Client: Which surface of the target does this antibody Fv cover?

Consultant: It covers a patch of helices and adjoining loops on osmotically-inducible protein Y from Pseudomonadota. The structures and effects on binding discussed here are a prediction model's presumably reasonable guesses, not measurements.

Client: The target sequence is: MLQRQKSEGTGGYIDDTVVTTKVKSALLADKTIKSTEISVETFKGKVQLSGFVSSSADANRAVQVTRGVAGVKSVENDMRIK

The starting Fv is: VH: QVQLQESGPGLVKPSETLSLTCTVSGFSISDSDLHWVRQAPGKGLEWLGVIYDGGNTHYNTPFTSRLTISVDTSKNQFSLKLSSVTAADTAVYYCARDGEDEEDHWGQGTLVTVSS VL: EIVLTQSPDFQSVTPKEKVTITCRASQSVLNELHWYQQKPDQSPKLLIKHASTLESGIPSRFSGSGSGTDFTLTINSLEAEDAATYYCQQRFIAPYTFGQGTKLEIK

Modelled complex:
Amino acid sequence: MLQRQKSEGTGGYIDDTVVTTKVKSALLADKTIKSTEISVETFKGKVQLSGFVSSSADANRAVQVTRGVAGVKSVENDMRIK
Amino acid sequence: QVQLQESGPGLVKPSETLSLTCTVSGFSISDSDLHWVRQAPGKGLEWLGVIYDGGNTHYNTPFTSRLTISVDTSKNQFSLKLSSVTAADTAVYYCARDGEDEEDHWGQGTLVTVSS
Amino acid sequence: EIVLTQSPDFQSVTPKEKVTITCRASQSVLNELHWYQQKPDQSPKLLIKHASTLESGIPSRFSGSGSGTDFTLTINSLEAEDAATYYCQQRFIAPYTFGQGTKLEIK
């Protein structure tokens, strides 16, 4: 069952499925990220990034992009450099 | 009825800090993303920054070193501080609320002039 | 940063005509593109959210379309009170930038 939760104090829903979709789309669209093997998991607006990137610069950029997506409360970087 | 109202000095001297407060009613600020937007005379809208309900902020790139947005939940207020102002910071400043996806509310705006 | 470019910058229009304003994003913003109306000395007013959803209380002559990078605001039969400046804004990724604006005047 998809869980839809409304976060206190935000201007929008914290729907983890929507947040995950937005984060995946933002990462895919970013010109500076050279790897598409990033996995995105979201729980109550807390986003975990995992999988593989080409460099630490790409990992840092992926975290930065993710933090700018509406509905993201925090980002956990669990990515590895391949 | 949701209402937002900006307040603060209308005149600020160069190099000083511009400080504004947005007082809100009809909703709790903990239910909303809260934005500041400005408009220089005769110019377009410029997004300044947002504070989310968890206290995280995002500032527009030119303002990352000068801008602070904060909230006082006990007073249902949030504020803007912009340091080291110049004449280029003269603008009408708006506070705005981004509620549920279906609601968007703006204050009436307050003109701040930066002049000696 | 996502740049939004509106077209035209200015348009003089006759009442009852159909008006089309475009907004192009420098990269995809999905459907997270919103349209505002601003009359002189007033705050901006949300017209269209998420590219095509009409905000409550907005007349049905306003509509929006598009996704990704190309978006259109349409006023299907212009009324005199629609003379204003119109802005698009993306709310996909901070900074939540605005377009430069399109000013509509009545002939």

Consultant: Numbering runs sequentially along each chain, with no antibody scheme. HC and LC mark the binder's heavy and light chains; other residues are the target's. Initially, HC Asp53 and LC Glu32 form salt bridges with target Lys73 and Lys22, respectively, while the third LC loop lies against Lys22, Ala26 and Gly68.

Client: The first step changes HC Asp31, which has no stable contact, to Phe, and HC Glu100, which rests on target Lys6, to Tyr. Is that likely to make the binder stickier?

Consultant: No, predicted binding is about unchanged. The binder shifts, with HC Tyr100 against target Gly12, Tyr13 and Ile14 and HC Phe31 grazing residues nearby. These contacts bring no evident advantage, so the start remains the incumbent, the best design so far and the basis for the next step.

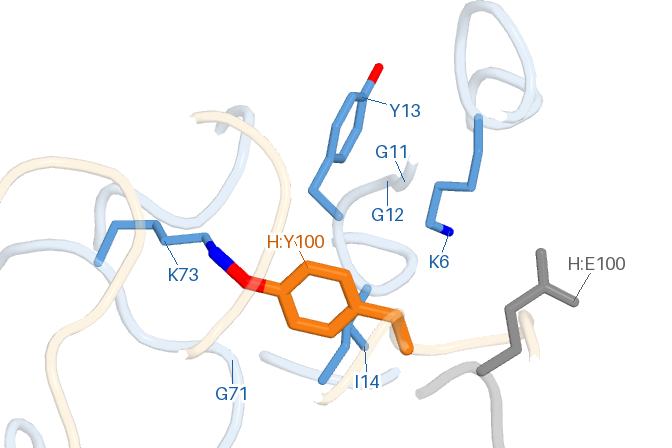
HC Glu100 to Tyr near target Lys6, Tyr13 and Ile14, with the old side chain gray, the new one orange and target residues blue. In every panel, a dashed line is a polar contact in that particular model; only those that persist from model to model count as bonds in the text.

Client: Next come HC Asp98 to Leu, at a position without steady contact, and HC Glu100, still on Lys6, to Asp. These would impair recognition. True?

Consultant: Not true; modelled recognition stays steady. HC Asp100 forms a salt bridge with target Lys22 in a shifted pose, perhaps just trading one contact for another. Neither substitution is kept.

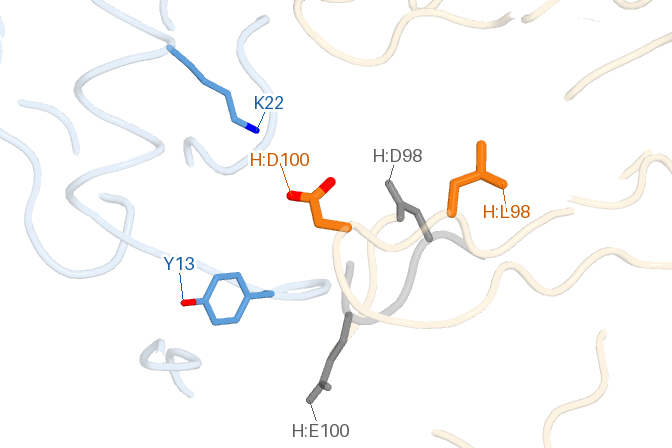
HC Glu100 to Asp and Asp98 to Leu near target Tyr13 and Lys22, with the old binder laid onto the new pose.

Client: Neither HC Asp33 nor HC Thr57 steadily touches the target. Does changing them to Ser and Ile, respectively, do anything to binding at all?

Consultant: Yes, it strengthens predicted binding, and this becomes the incumbent. Neither new residue makes a stable contact, but the binder moves. HC Asn56 hydrogen-bonds to the target Arg67 backbone, while LC Glu32 and His50 engage target Arg4. The benefit seems indirect and cannot be assigned to either substitution alone.

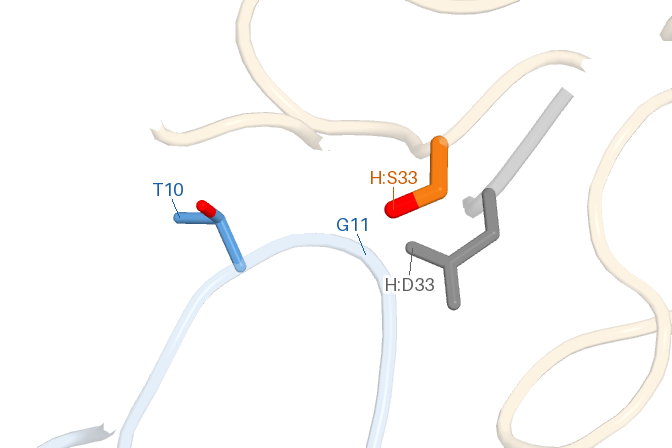
HC Asp33 to Ser near target Thr10 and Gly11.

Client: HC Tyr52 brushes target Ala70, Gly71 and Val72. Is HC Tyr52 to Gln likely to make the binder stickier?

Consultant: No, binding is expected to stay similar, and Tyr remains. Gln skims target Arg67, Val69 and Val72 in a shifted pose that loses the Arg4 bonds. Apparently neither side chain contributes much in these poses.

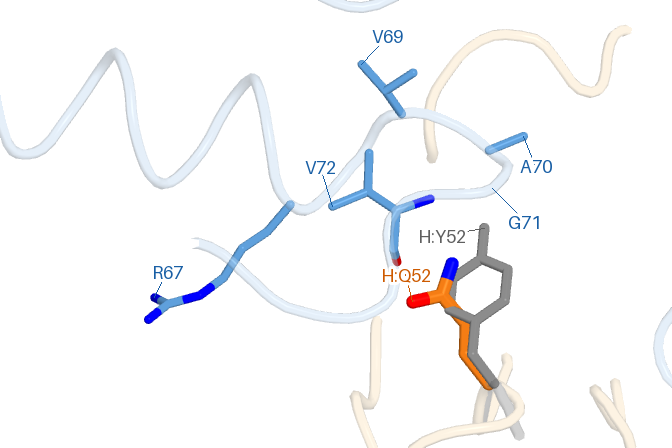
HC Tyr52 to Gln near target Arg67, Gly71 and Val72.

Client: LC Phe92 lies against target Lys22, Ser25 and Ala26 and pairs backbones with Ala70. LC Tyr96 touches Ala70 and hydrogen-bonds to the Gly68 backbone. LC Phe92 to Tyr with Tyr96 to Arg would impair recognition. True?

Consultant: True, predicted recognition is impaired, so both are dropped. LC Tyr92 adds hydrogen bonds to the Lys22 and Ala26 backbones, but LC Arg96 only grazes Ala70, and the Arg4 contacts disappear. Extra polarity may suit this patch poorly.

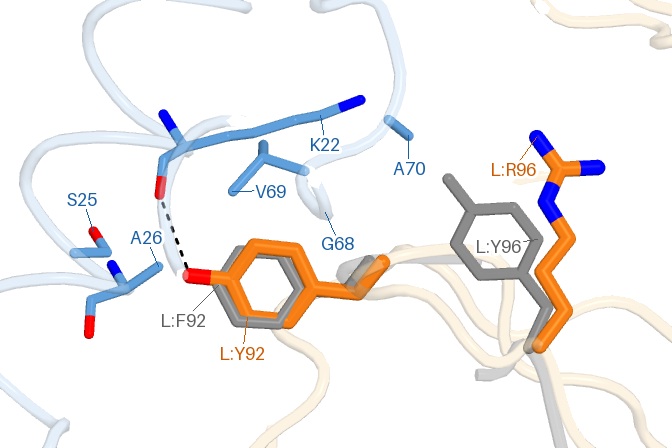
LC Phe92 to Tyr and Tyr96 to Arg near target Lys22, Ala26, Gly68 and Ala70.

Client: LC His50 rests against target Arg4 and hydrogen-bonds to it. Does LC His50 to Tyr affect binding?

Consultant: Yes, it weakens computed binding, so His stays. Tyr finds no lasting contact, and the salt bridge from LC Glu32 to Arg4 also goes. The larger ring probably cannot reproduce histidine's geometry.

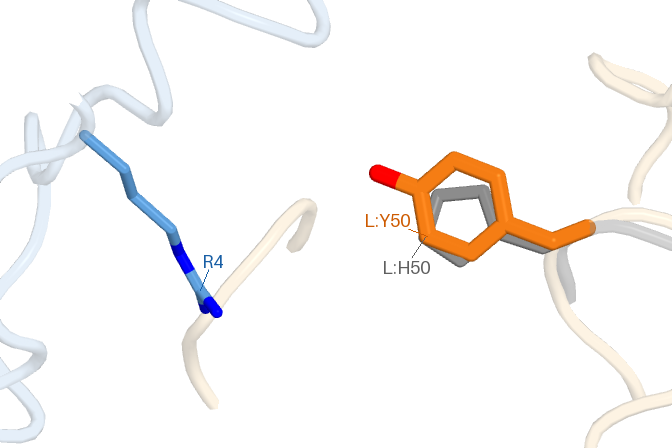
LC His50 to Tyr near target Arg4.

Client: Take HC Asp31 to Thr, still without stable contact, and LC Phe92 to Trp, on the helix bearing Lys22. Is the binder likely to be stickier?

Consultant: No, it is predicted to be far less sticky, and the pair is discarded. No reliable bound arrangement emerges, so contacts cannot explain the loss. Trp may be too bulky, though its effect is not isolated.

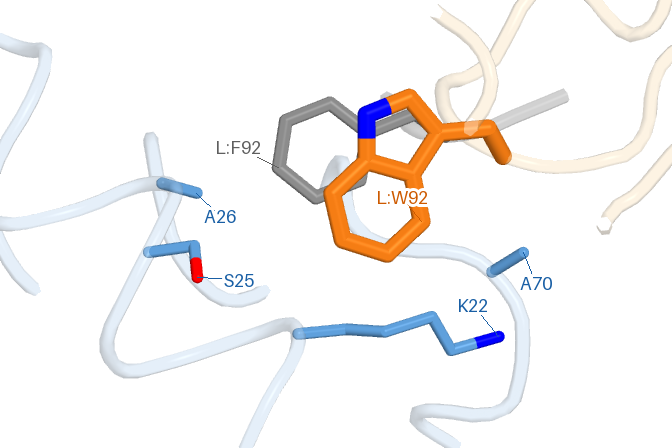
LC Phe92 to Trp near target Lys22, Ser25, Ala26 and Ala70.

Client: LC Glu32 forms a salt bridge with target Arg4 and leans on Lys22, as LC Phe92 does. LC Glu32 to Trp with Phe92 to Leu would impair recognition. True?

Consultant: True, severely so in the prediction, and the incumbent stands. The binder's placement is again too uncertain to read. Removing an acid beside positive residues could hurt, as could losing the flat phenyl ring.

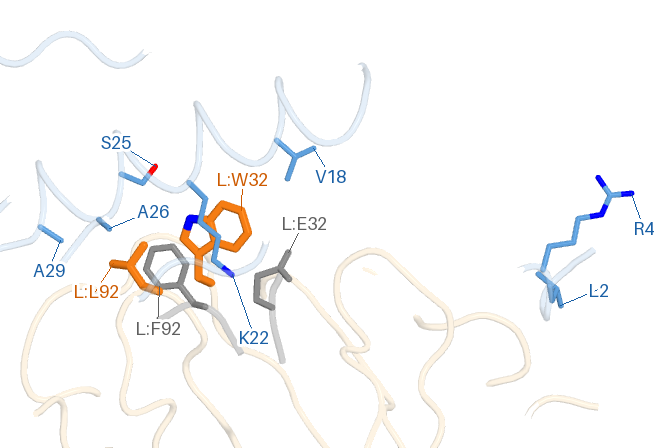
LC Phe92 to Leu and Glu32 to Trp near target Arg4, Lys22 and Ala26.

Client: LC Leu30 touches target Leu2, Lys22 and Ser25, and LC Ile93 touches Ala26. Does LC Leu30 to Ile with Ile93 to Val do anything?

Consultant: Not really; the pair is modelled as neutral and is not retained. LC Ile30 keeps Lys22 and Ser25, and LC Val93 meets Val69. New HC Tyr52 contacts with target Gly71 and Lys73 may offset losses at Arg4.

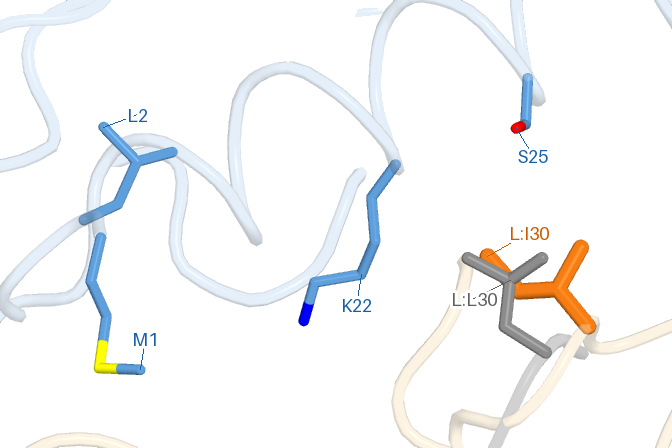
LC Leu30 to Ile near target Leu2, Lys22 and Ser25.

Client: HC His58 hydrogen-bonds to the target Arg67 backbone and sits against Arg67 and Gly68. Is HC His58 to Tyr likely to add stickiness?

Consultant: No, little change is predicted, so it is set aside. Tyr keeps the packing but loses the hydrogen bond. A new bond from the HC Ile57 backbone to Arg67 may compensate.

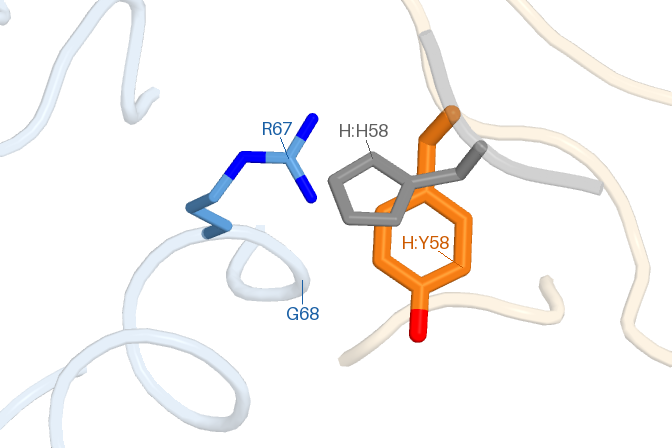
HC His58 to Tyr near target Arg67 and Gly68.

Client: HC Glu100 now grazes target Arg4, Lys22 and Ala70, while LC Ala94 nestles against Gly68 with a hydrogen bond between backbones. HC Glu100 to Ile with LC Ala94 to Leu would impair recognition. True?

Consultant: Not true; predicted recognition holds steady, as does the incumbent. HC Ile100 has no stable partner, and LC Leu94 touches Gly68 without the backbone bond. The contacts do not explain why that loss is tolerated.

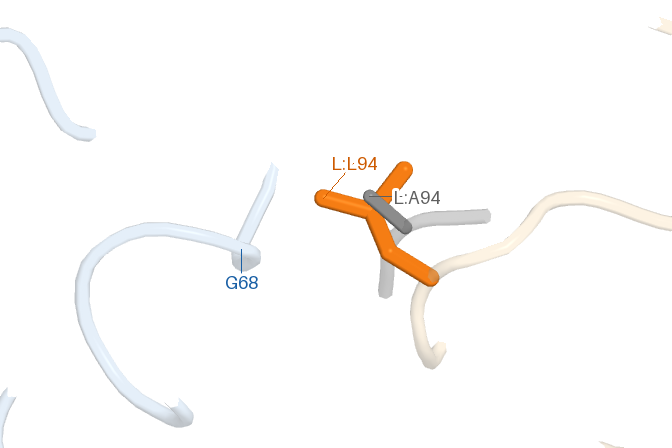
LC Ala94 to Leu near target Gly68.

Client: Back at HC His58, with its packing and hydrogen bond at target Arg67, does a substitution to Asn do anything to binding?

Consultant: Yes, it greatly strengthens predicted binding, giving a new incumbent. Asn keeps the hydrogen bond while shedding the packing. The binder shifts, releasing Arg4, and HC Tyr52 settles on target Gly71 and Val72, bonding to the Gly71 backbone. A smaller polar side chain probably lets this loop seat better than either ring does.

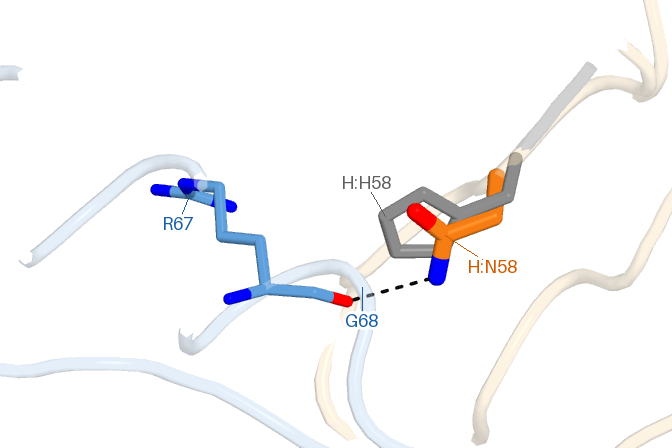
HC His58 to Asn near target Arg67 and Gly68.

Client: LC Tyr96 still bonds to target Gly68 and rests on Ala70. Is LC Tyr96 to Gly likely to make the binder stickier?

Consultant: No, the prediction is far less sticky, and Gly is rejected. It makes no steady contact, the pose moves, and LC Ile93 leaves Gly68. Deleting the side chain may leave a gap and loosen the loop.

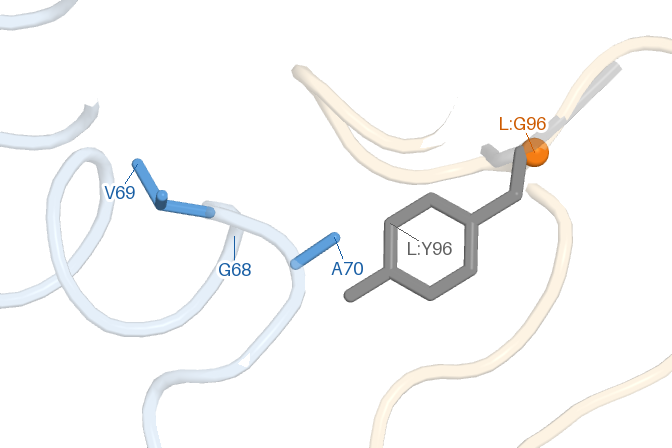
LC Tyr96 to Gly near target Gly68, Val69 and Ala70.

Client: Now that same LC Tyr96 goes to His, and LC Leu30, against target Lys22 and Ser25, to Phe. Recognition would suffer. True?

Consultant: True, modelled recognition falls sharply, and neither is kept. LC Phe30 adds target Thr21, but LC His96 only brushes Gly68, and HC Tyr52 loses its hold as the binder shifts. Either substitution could be unseating it.

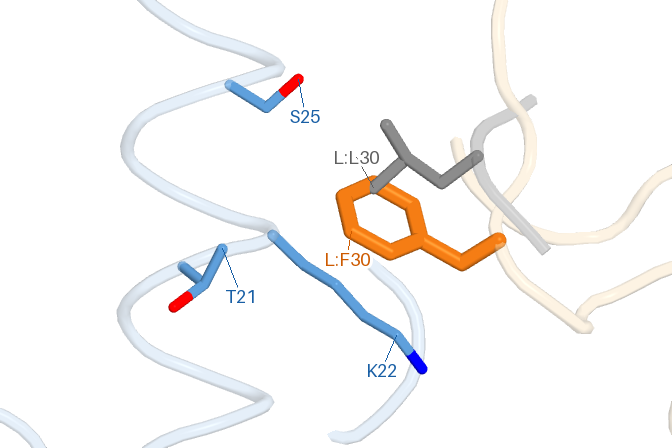
LC Leu30 to Phe near target Thr21, Lys22 and Ser25.

Client: LC Ile93 touches target Gly68 and Val69, and LC Tyr96 holds Gly68 and Ala70. Does LC Ile93 to Leu with Tyr96 to Ile change binding at all?

Consultant: Yes, computed binding strengthens, and both join the incumbent. LC Leu93 rests on Val69, LC Ile96 lightly touches Ala70, and HC Gly55 gains a backbone hydrogen bond with target Lys73. Nonpolar bulk at LC position 96 may matter more than tyrosine's hydrogen bond, although the two substitutions cannot be separated.

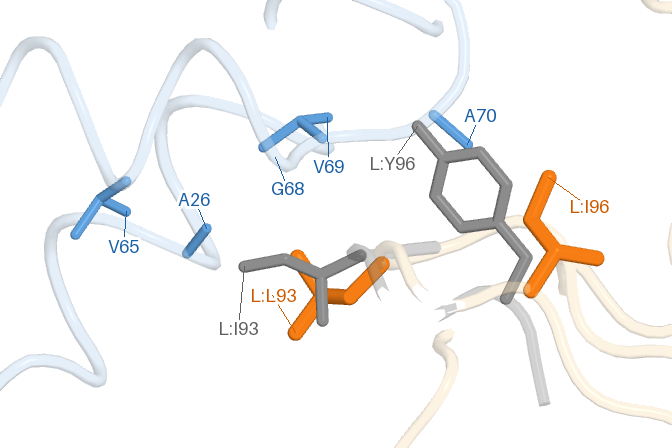
LC Ile93 to Leu and Tyr96 to Ile near target Gly68, Val69 and Ala70.

Client: HC Gly54 just skims target Lys73 and Ser74. Is HC Gly54 to Asp likely to make the binder stickier?

Consultant: No, it is expected to be far less sticky, so Gly stays. Asp touches Lys73 without forming a salt bridge, and HC Tyr52, Gly55 and Asn56 lose hydrogen bonds to the target backbone. Glycine probably permits a turn that Asp distorts.

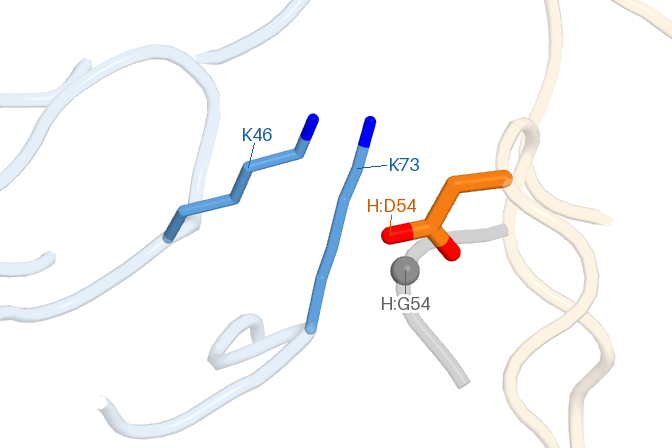
HC Gly54 to Asp near target Lys46 and Lys73.

Client: HC Asp101 sits against target Asp15 and hydrogen-bonds to its backbone, despite their like charges. HC Asp101 to Leu would impair recognition. True?

Consultant: Not true; predicted recognition is about level, and Asp remains. Leu lies against target Asp15 and Lys73. Relief from repulsion may balance the lost hydrogen bond.

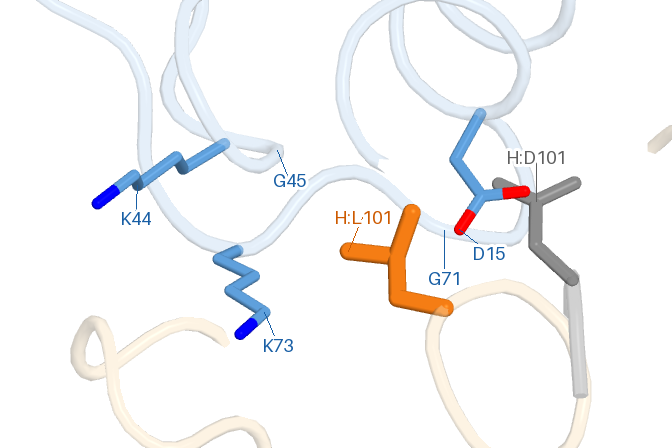
HC Asp101 to Leu near target Asp15 and Lys73, with the old binder laid onto the new pose.

Client: HC Asn56 hydrogen-bonds to the backbones of target Arg67, Val72 and Lys73, and fits against Arg67 and Lys73. Does HC Asn56 to Ser do anything?

Consultant: Yes, it greatly weakens modelled binding, so Asn stays. Ser bonds only to the Lys73 backbone, and HC Gly55 and Asn58 lose their bonds as the pose shifts. Ser is probably too short to bridge the site as the amide does.

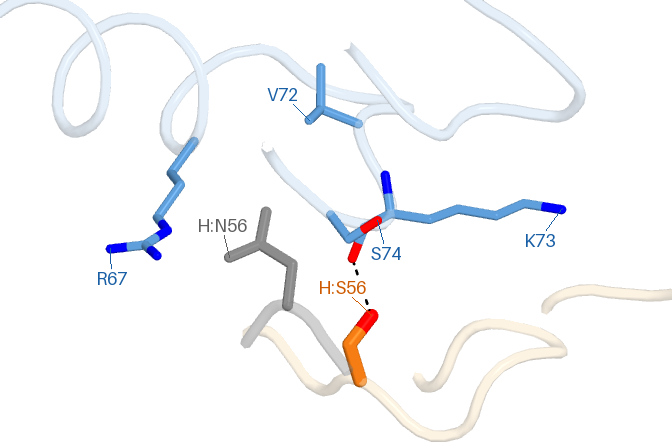
HC Asn56 to Ser near target Arg67, Val72 and Lys73.

Client: Which design is best overall?

Consultant: The incumbent carrying HC Asp33 to Ser, Thr57 to Ile and His58 to Asn, plus LC Ile93 to Leu and Tyr96 to Ile. It is predicted to bind far better than the start, with a confidently modelled interface.

Its sequence is: VH: QVQLQESGPGLVKPSETLSLTCTVSGFSISDSSLHWVRQAPGKGLEWLGVIYDGGNINYNTPFTSRLTISVDTSKNQFSLKLSSVTAADTAVYYCARDGEDEEDHWGQGTLVTVSS VL: EIVLTQSPDFQSVTPKEKVTITCRASQSVLNELHWYQQKPDQSPKLLIKHASTLESGIPSRFSGSGSGTDFTLTINSLEAEDAATYYCQQRFLAPITFGQGTKLEIK

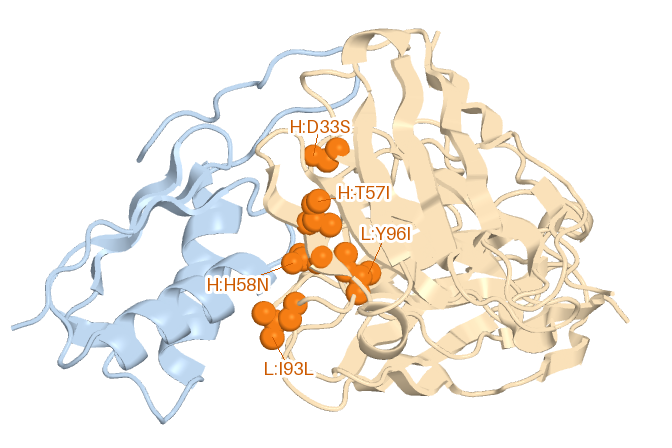
The whole final complex, with the target pale blue, the binder pale orange and side chains that differ from the start as orange spheres.

Client: What does this target want from a binder?

Consultant: The predictions favor hydrogen bonds to the target backbone from Arg67 to Lys73. The second HC loop supplies many of them, with compact amides at HC Asn56 and Asn58 and a turn through HC Gly54 and Gly55. HC Tyr52 lays its ring along that stretch, and HC Asp53 pairs with target Lys73.

On the neighboring helix, they favor acids at LC Glu32 and HC Glu100 around target Lys22, with nonpolar packing from LC Leu30 and Phe92. LC Leu93 covers target Val69, LC Ala94 pairs backbones with Gly68, and LC position 96 appears to need hydrophobic bulk. The third HC loop tolerates varied substitutions without gaining from them, and the best design does without the Arg4 bonds.

The predictions argue against shortening HC Asn56, putting Asp at HC position 54 or Tyr at LC position 50, and stripping LC position 96 to Gly. Replacing LC Phe92, or placing Arg or His at LC position 96, also looks unfavorable, though that evidence comes only from paired substitutions.